Designing a minibinder against a phage tail tube protein

The edge of a beta sheet poses a mixed chemical problem: its backbone offers hydrogen bonds in a fixed geometry, while the side chains around it range from oily to charged. The target here, a phage tail tube protein, presents such a site to a 63-residue minibinder. All structures and changes in binding described here come from computation, and none is measured.

Target sequence: MSFKAVMQLDGEEINVLDCQFSFAQGIDHNGKPASRPTGGQITVTLESDGSTDLFEWMISNTKTKSGSIVFYRRDALSKLKELKFSDAYCVNYEERFQASGDHPMQVQITISAKEVKLNSSSFQNPWPV

Starting binder: SPVSAVLTPAGGGRRRLTFSMRRDPDTEEGESEEEDEERERRVERDLERDFERLADFLDEINQ

Modelled complex:
């Protein structure tokens, strides 16, 4: 039994095939913080359902979405963690075809979120209002 | 491994946490059911640990 992850977006669940994100901060020679933290960009590979909704999100300069990525326990029924994102732009969109895989049609997107939350821990970009 | 959370040590300019996850096949070639269940338990523990590291990092950068 493999683990399961889904993106919850616009009342729908989309299977997540992989997910990557980073947070970073500059440090001085003593190892202390020396800059504002950066982050809030998430790259995910999703199973394609043939919809154009994700493409329409990417090409918009102004459209934002809020949602989550839910990581399940190995029973695939219990939530392990939920990574919430708020007011995210879609800043990259790539379609993939993999003729010899279990998931032949895939879409990879990169989102850039105003805020990312994990329980009570969060990161917020200081974007203008 | 299908999941990781990696802190780059302080050493010259930045600290970074990268979280990555990739869905592996349900069963690897040559695995018994017992080996497959043991692998899945290990992946889940690693995932829990990695989310704890992420939460700790987020709390630190907000200080």
């Amino acid at each position: 039994m493999s683990f399961k992850a889904v993106m919850q977006l616009d009342g729908e669940e989309i299977n997540v095939l992989d997910c990557q994100f980073s947070f970073a901060q500059g440090i001085d020679h003593n190892g202390k913080p020396a800059s504002r933290p950066t982050g809030g960009q998430i790259t995910v590979t999703l199973e394609s359902d043939g919809s154009t909704d994700l493409f329409e999100w990417m090409i918009s300069n102004t459209k934002t979405k809020s949602g989550s990525i839910v990581f399940y326990r190995r029973d695939a029924l219990s939530k392990l963690k939920e990574l919430k994102f708020s007011d995210a732009y879609c800043v990259n969109y790539e379609e993939r075809f993999q003729a010899s895989g279990d998931h032949p049609m895939q879409v990879q997107i990169t989102i850039s979120a105003k805020e990312v939350k994990l329980n009570s821990s969060s990161f917020q970009n200081p974007w203008p209002v | 491994s299908p999941v990781s959370a990696v802190l780059t040590p302080a050493g010259g300019g930045r600290r970074r946490l990268t979280f990555s996850m990739r869905r592996d096949p349900d069963t690897e070639e040559g695995e018994s059911e017992e080996e497959d269940e043991e692998r899945e338990r290990r992946v889940e523990r690693d995932l829990e640990r990695d989310f704890e590291r992420l939460a700790d990092f987020l709390d630190e950068i907000n200080q």

In the starting model, binder residues 13 to 23 pair with the target backbone from Ile27 back to Leu17, and a binder helix lies alongside. Each variant below makes replacements in the running best, initially this starting binder.

Binder Glu40 hydrogen-bonds to the backbone of target Met1 and Ser2, while Leu47 rests against target Leu80. What do the helix replacements Glu40→Met and Leu47→Val do?

Prediction: The modelled interface improves, and this variant becomes the running best. Met40 lies against target Met1, Ser2, Phe3 and Arg74, and Val47 meets target Phe3, Leu80 and Lys81. Added nonpolar contact may outweigh the lost hydrogen bonds, though neither replacement is tested alone.

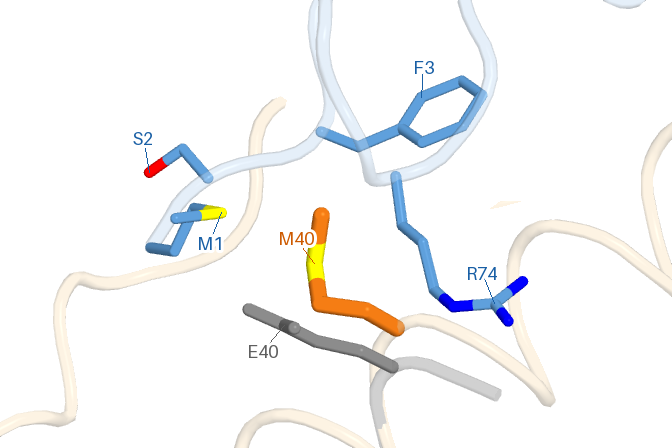
Glu40→Met, with the old side chain gray, the new one orange, and target Met1, Ser2, Phe3 and Arg74 blue. Here and below, any dashes link polar atoms that lie close in one sampled model; only those that persist from model to model count as bonds in the text.

Asp26, in a binder loop, has no stable contact with the target. How does Asp26→Glu fare?

Prediction: Computed binding is about the same, so Asp26 stays. The longer acid only grazes target Ser2 and Asp102, probably too lightly to matter.

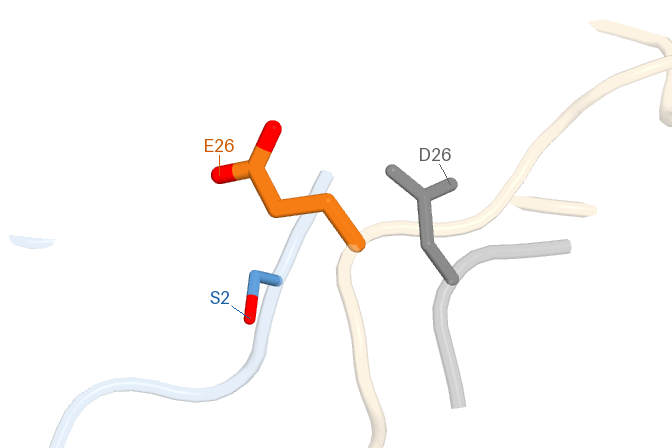
Asp26→Glu near target Ser2.

In the binder strand, Leu17 pairs its backbone with target Phe23. What follows from Leu17→His?

Prediction: The variant underperforms by a wide margin in silico and is dropped. His17 keeps the backbone bond, so its own contacts do not explain the result. Neighboring strand residues lose some packing, and the more polar ring may unsettle the strand.

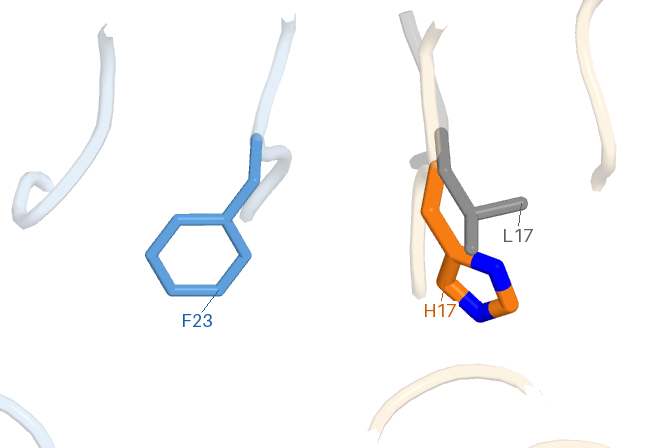
Leu17→His beside target Phe23.

Binder Phe19 pairs with target Phe21 and contacts both it and Phe71. Loop residue Arg23 pairs with target Leu17, and helix residue Asp36 hydrogen-bonds to the backbone of target Met1. What happens with Phe19→Ala, Arg23→Ser and Asp36→His?

Prediction: This variant is predicted to bind far worse and is set aside. It cannot be placed reliably on the target, so its contacts are unknown. Removing the Phe19 ring is one plausible cause among the three.

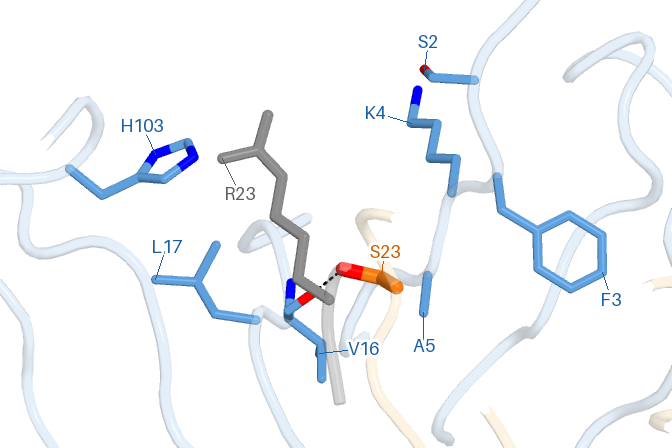
Arg23→Ser, with target residues including Phe3, Val16 and Leu17.

Along the binder helix, Val47 touches target Phe3, Leu80 and Lys81, Phe51 touches target Phe71, Lys81 and Leu118, and Phe57 touches target Phe23. What do Val47→Trp, Phe51→Ser and Phe57→Tyr bring?

Prediction: The modelled interface deteriorates sharply, and the running best stands. Trp47 reaches target Phe71 and Leu80, and Tyr57 stays on target Phe23, but Ser51 retains only target Lys81. A small polar residue probably leaves this oily patch poorly covered, although the bulky tryptophan may also contribute.

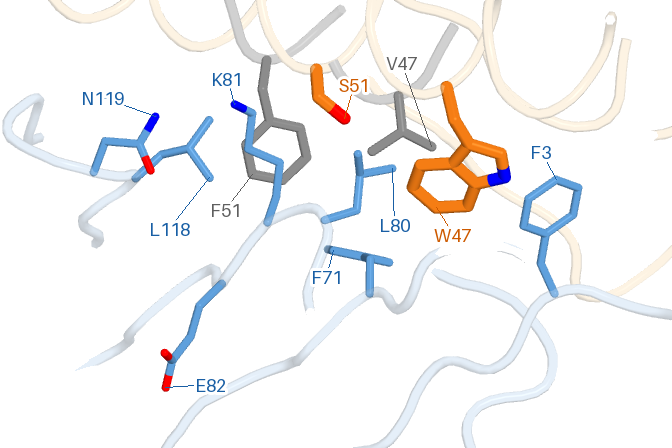
Val47→Trp and Phe51→Ser, with target residues including Phe71, Leu80, Lys81 and Leu118.

What if the only replacement is Phe51→Gln, exchanging the ring that meets target Phe71, Lys81 and Leu118 for an amide?

Prediction: The modelled interaction gets much weaker, with no dependable bound arrangement, and Phe51 stays. This isolates position 51 and suggests that its hydrophobic surroundings cannot repay the cost of stripping water from a polar group.

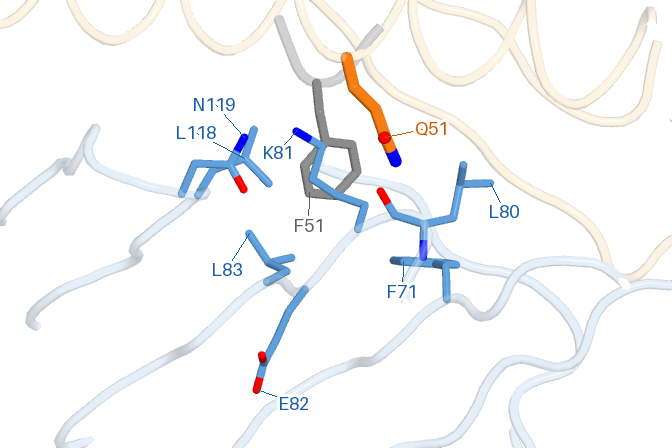
Phe51→Gln, with target residues including Phe71, Lys81 and Leu118.

On the binder helix, Glu44 contacts target Arg73 and Leu80 and forms a salt bridge with Arg74. Glu48 leans on target Leu80, and Ile61 on target Gln25 and Pro37. Where do Glu44→His, Glu48→Asn and Ile61→Val lead?

Prediction: The variant ties with the running best in silico and is not kept. His44 loses the salt bridge but hydrogen-bonds to the backbone of target Ser2, Asn48 makes only glancing contact, and Val61 keeps the same partners. A new salt bridge from binder Arg23 to target Glu47 may help offset the losses.

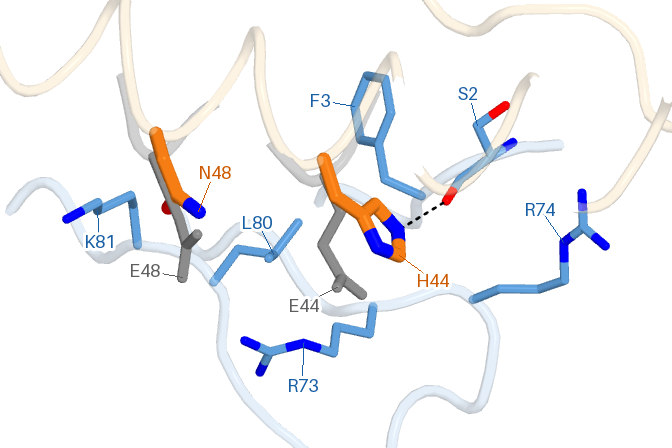
Glu44→His and Glu48→Asn, with target residues including Ser2, Arg73, Arg74 and Leu80.

Binder Phe19 sits against target Phe21 and Phe71, and Ile61 against target Gln25 and Pro37. How do Phe19→Tyr and Ile61→Val compare?

Prediction: The pair comes out behind and is discarded, although both residues keep their contacts. Val61 also appears in the preceding neutral variant, so suspicion falls, without proof, on placing a tyrosine hydroxyl among nonpolar rings.

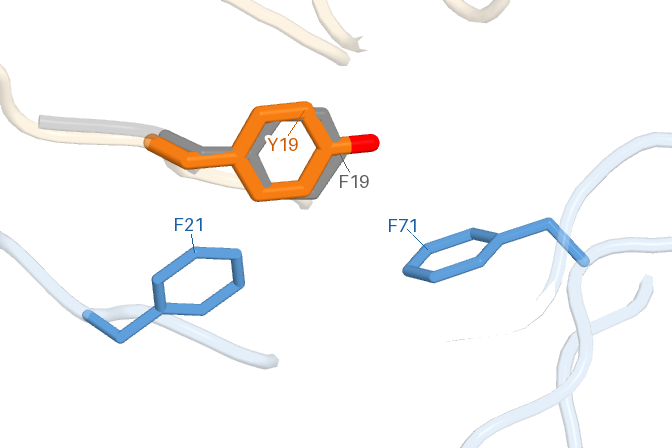
Phe19→Tyr beside target Phe21 and Phe71.

Where a binder loop enters the strand, Gly13 brushes target Gln25 and Ile27, and Arg14 lies on target Gly26. What is the effect of Gly13→Trp with Arg14→Val?

Prediction: Binding is expected to be worse, so neither is retained. Trp13 packs against target Ile27 and bonds to its backbone, while Val14 meets target Ala24. Farther along, hydrogen bonds to target Ser22 and Gln20 disappear, so the local gains may cost the strand some of its fit.

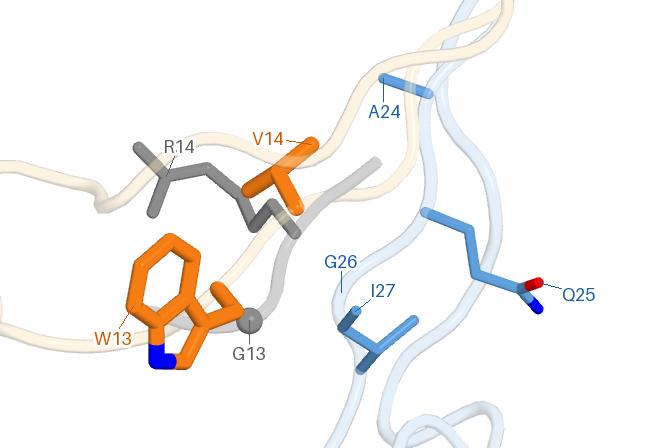
Gly13→Trp and Arg14→Val, with target Ala24, Gln25, Gly26 and Ile27.

Glu52, on the binder helix, only just reaches target Asn119. What does shortening it by one carbon, Glu52→Asp, do?

Prediction: This variant outperforms the running best in silico and takes its place. Asp52 forms a salt bridge with target Lys81 and a hydrogen bond with target Asn119. The charge is unchanged, so the gain probably comes from holding the carboxylate where both partners can reach it.

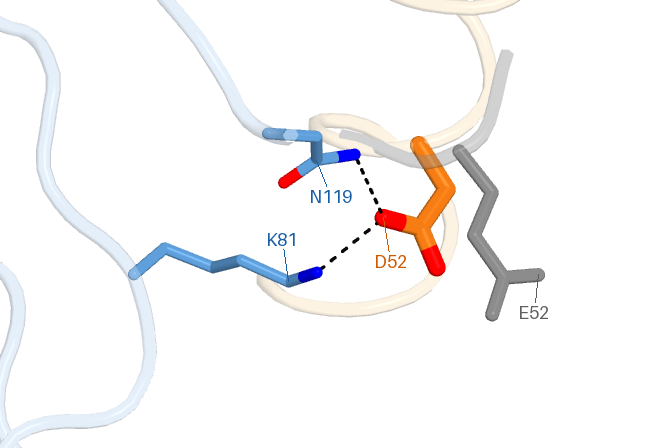
Glu52→Asp with target Lys81 and Asn119.

Binder loop residue Asp26 now touches target Met1 and lies near the like charge of target Asp102. On the helix, Glu37 forms a salt bridge with target Arg74, and Ala55 contacts target Leu118 and Asn119. What comes of Asp26→Lys, Glu37→Asp and Ala55→Ser?

Prediction: Modelled binding hardly moves, and the running best is unchanged. Lys26 finds no lasting partner, and Asp37 keeps the bridge. Ser55 gives up target Leu118 but hydrogen-bonds to target Ser121, possibly an even trade.

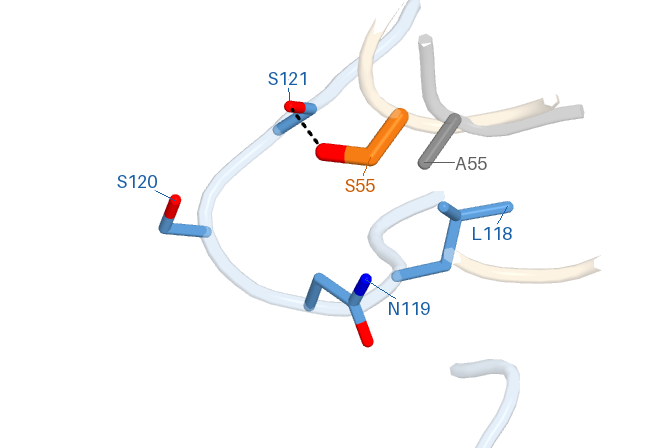
Ala55→Ser with target Leu118, Asn119, Ser120 and Ser121.

Binder Leu17 pairs with target Phe23, Phe19 contacts target Phe21 and Phe71, and Ile61 touches target Phe23, Ala24, Gln25 and Pro37. How does the design respond to Leu17→Phe, Phe19→Ile and Ile61→Trp?

Prediction: It comes out far behind, and all three are dropped. Backbone pairing survives, but Ile19 lacks contact with target Phe71, and Trp61 shifts onto target residues Pro33 through Pro37. Mismatched side-chain shape is a plausible cause at any of these positions.

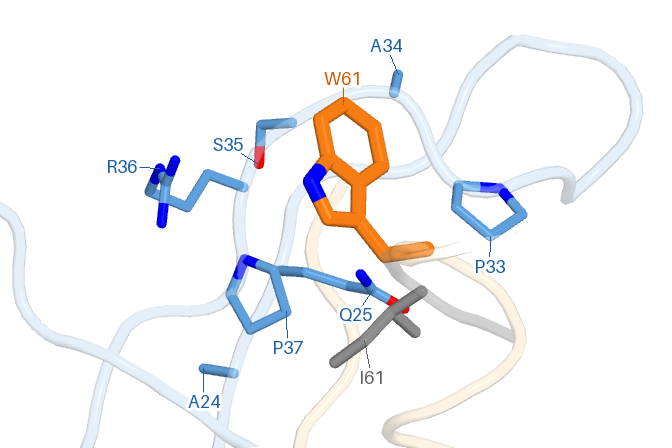
Ile61→Trp with target Ala24, Gln25 and Pro33 through Pro37.

The backbone of binder loop residue Asp24 hydrogen-bonds to target Ser2. On the helix, Val47 contacts target Phe3, Phe71 and Leu80, and Leu54 contacts target Phe21 and Phe23. What about Asp24→Pro, Val47→Leu and Leu54→Ala?

Prediction: The modelled interaction gets stronger, and all three pass into the running best. Pro24 rests on target Phe3, as binder Met21 and Arg23 now do. The restored Leu47 adds target Lys81, while Ala54 keeps only target Phe21. Fuller packing around target Phe3 may explain the gain, but the credit cannot be divided.

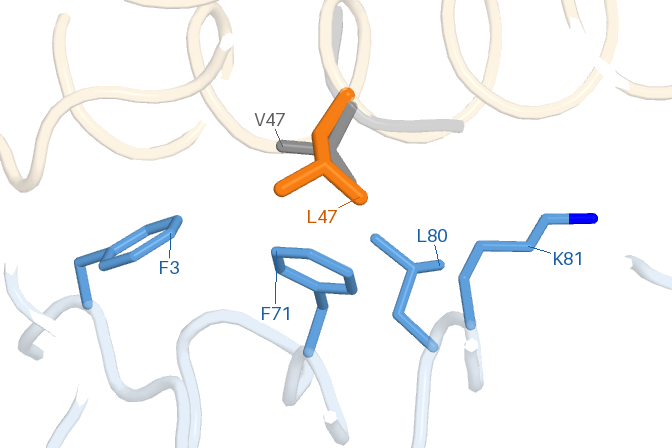
Val47→Leu with target Phe3, Phe71, Leu80 and Lys81.

In the altered binder loop, Asp26 skims target Ser2 and Phe3. What does Asp26→Glu do in this setting?

Prediction: The two designs are level in silico, and Asp26 remains. Glu26 makes no persistent contact, consistent with a position at the margin of the interface.

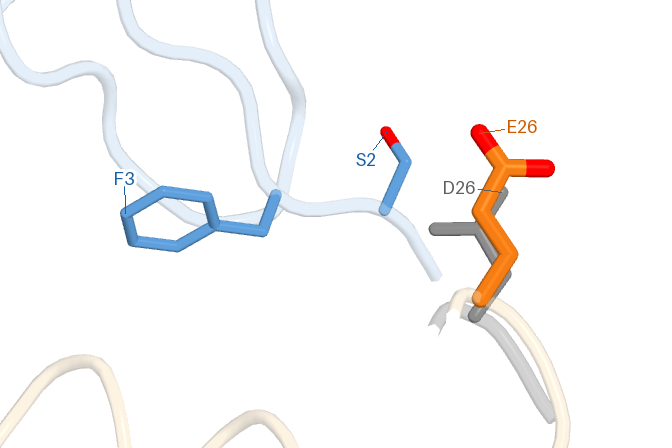
Asp26→Glu near target Ser2 and Phe3.

In the binder strand, Ser20 hydrogen-bonds to target Gln20, Met21 pairs with target Cys19 and contacts target Phe3, Asp18 and Phe71, and Arg22 grazes target Leu17 and Asp18. What results from Ser20→Met, Met21→Leu and Arg22→Ile?

Prediction: Expected binding is much the same, and none is adopted. Met20 and Ile22 touch the target only lightly. Leu21 preserves the backbone bond and both aromatic contacts, which may be what this stretch chiefly needs.

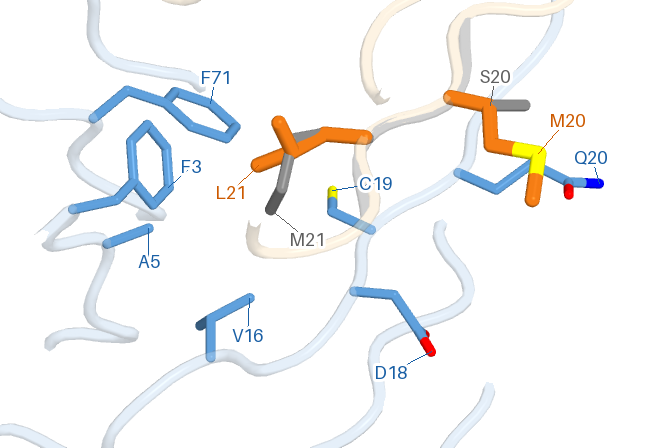
Ser20→Met and Met21→Leu, with target residues including Phe3, Cys19, Gln20 and Phe71.

Binder Phe51 now contacts target Phe71, Lys81, Glu82, Leu83, Leu118 and Asn119. How does Phe51→Ile fare?

Prediction: The modelled interface holds steady, and Phe51 is retained. Ile51 has fewer partners, just target Lys81 and Leu118. Set beside glutamine and serine, albeit in an earlier design, this suggests that hydrophobicity matters more here than an aromatic ring.

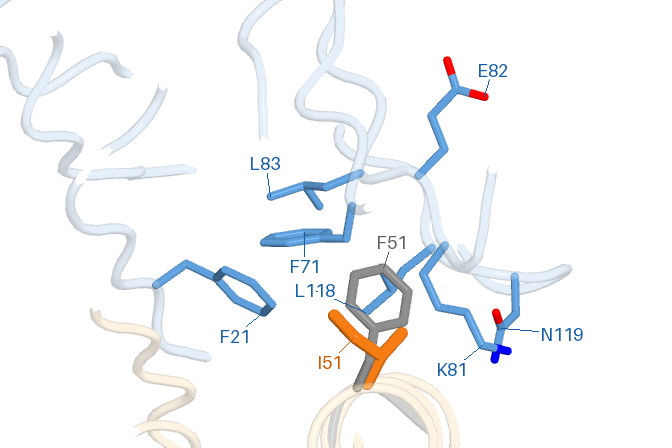
Phe51→Ile, with target residues including Phe71, Lys81 and Leu118.

Toward the end of the binder helix, Leu58 nestles against target Phe23, Ser121, Ser122 and Phe123. What is the result of Leu58→Ile?

Prediction: No clear difference emerges in silico, so Leu58 stays. Ile58 keeps those partners and adds target Leu118, suggesting room for either isomer.

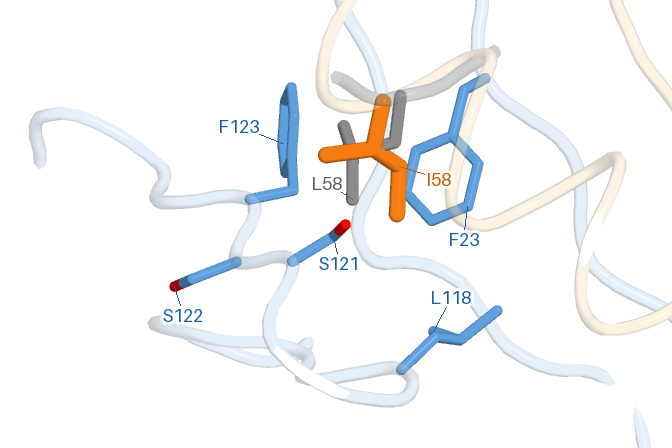
Leu58→Ile with target Phe23, Leu118, Ser121, Ser122 and Phe123.

The best design overall carries Asp24→Pro, Glu40→Met, Glu52→Asp and Leu54→Ala, with position 47 back at leucine. Its interface is modelled with confidence, and it is predicted to bind far better than the start.

Final binder: SPVSAVLTPAGGGRRRLTFSMRRPPDTEEGESEEEDEERMRRVERDLERDFDRAADFLDEINQ

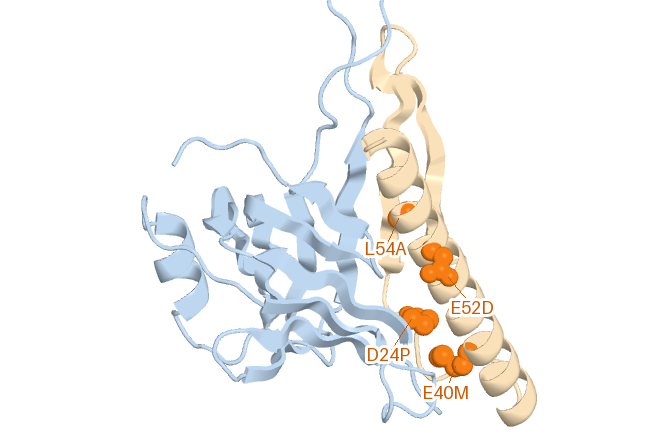
The final complex, with the target pale blue, the binder pale orange and side chains that differ from the start as orange spheres.

The predictions favor a binder whose residues 15, 17, 19, 21 and 23 pair with the target's exposed backbone. Side chains matter there too: leucine is preferred at 17 and phenylalanine at 19, while methionine or leucine at 21 covers target Phe3 and Phe71.

On the helix, they favor a medium aliphatic residue at 47, phenylalanine or isoleucine at 51, leucine or isoleucine at 58, and a short acid at 52 facing target Lys81 and Asn119. Binder Pro24, Met40 and Ala54 are supported only as parts of combinations, and position 26 appears permissive.

The clearest things to avoid, by these predictions, are a polar residue at binder position 51 and histidine at 17. Combined replacements also caution against changing Phe19 or placing tryptophan at 13, 47 or 61.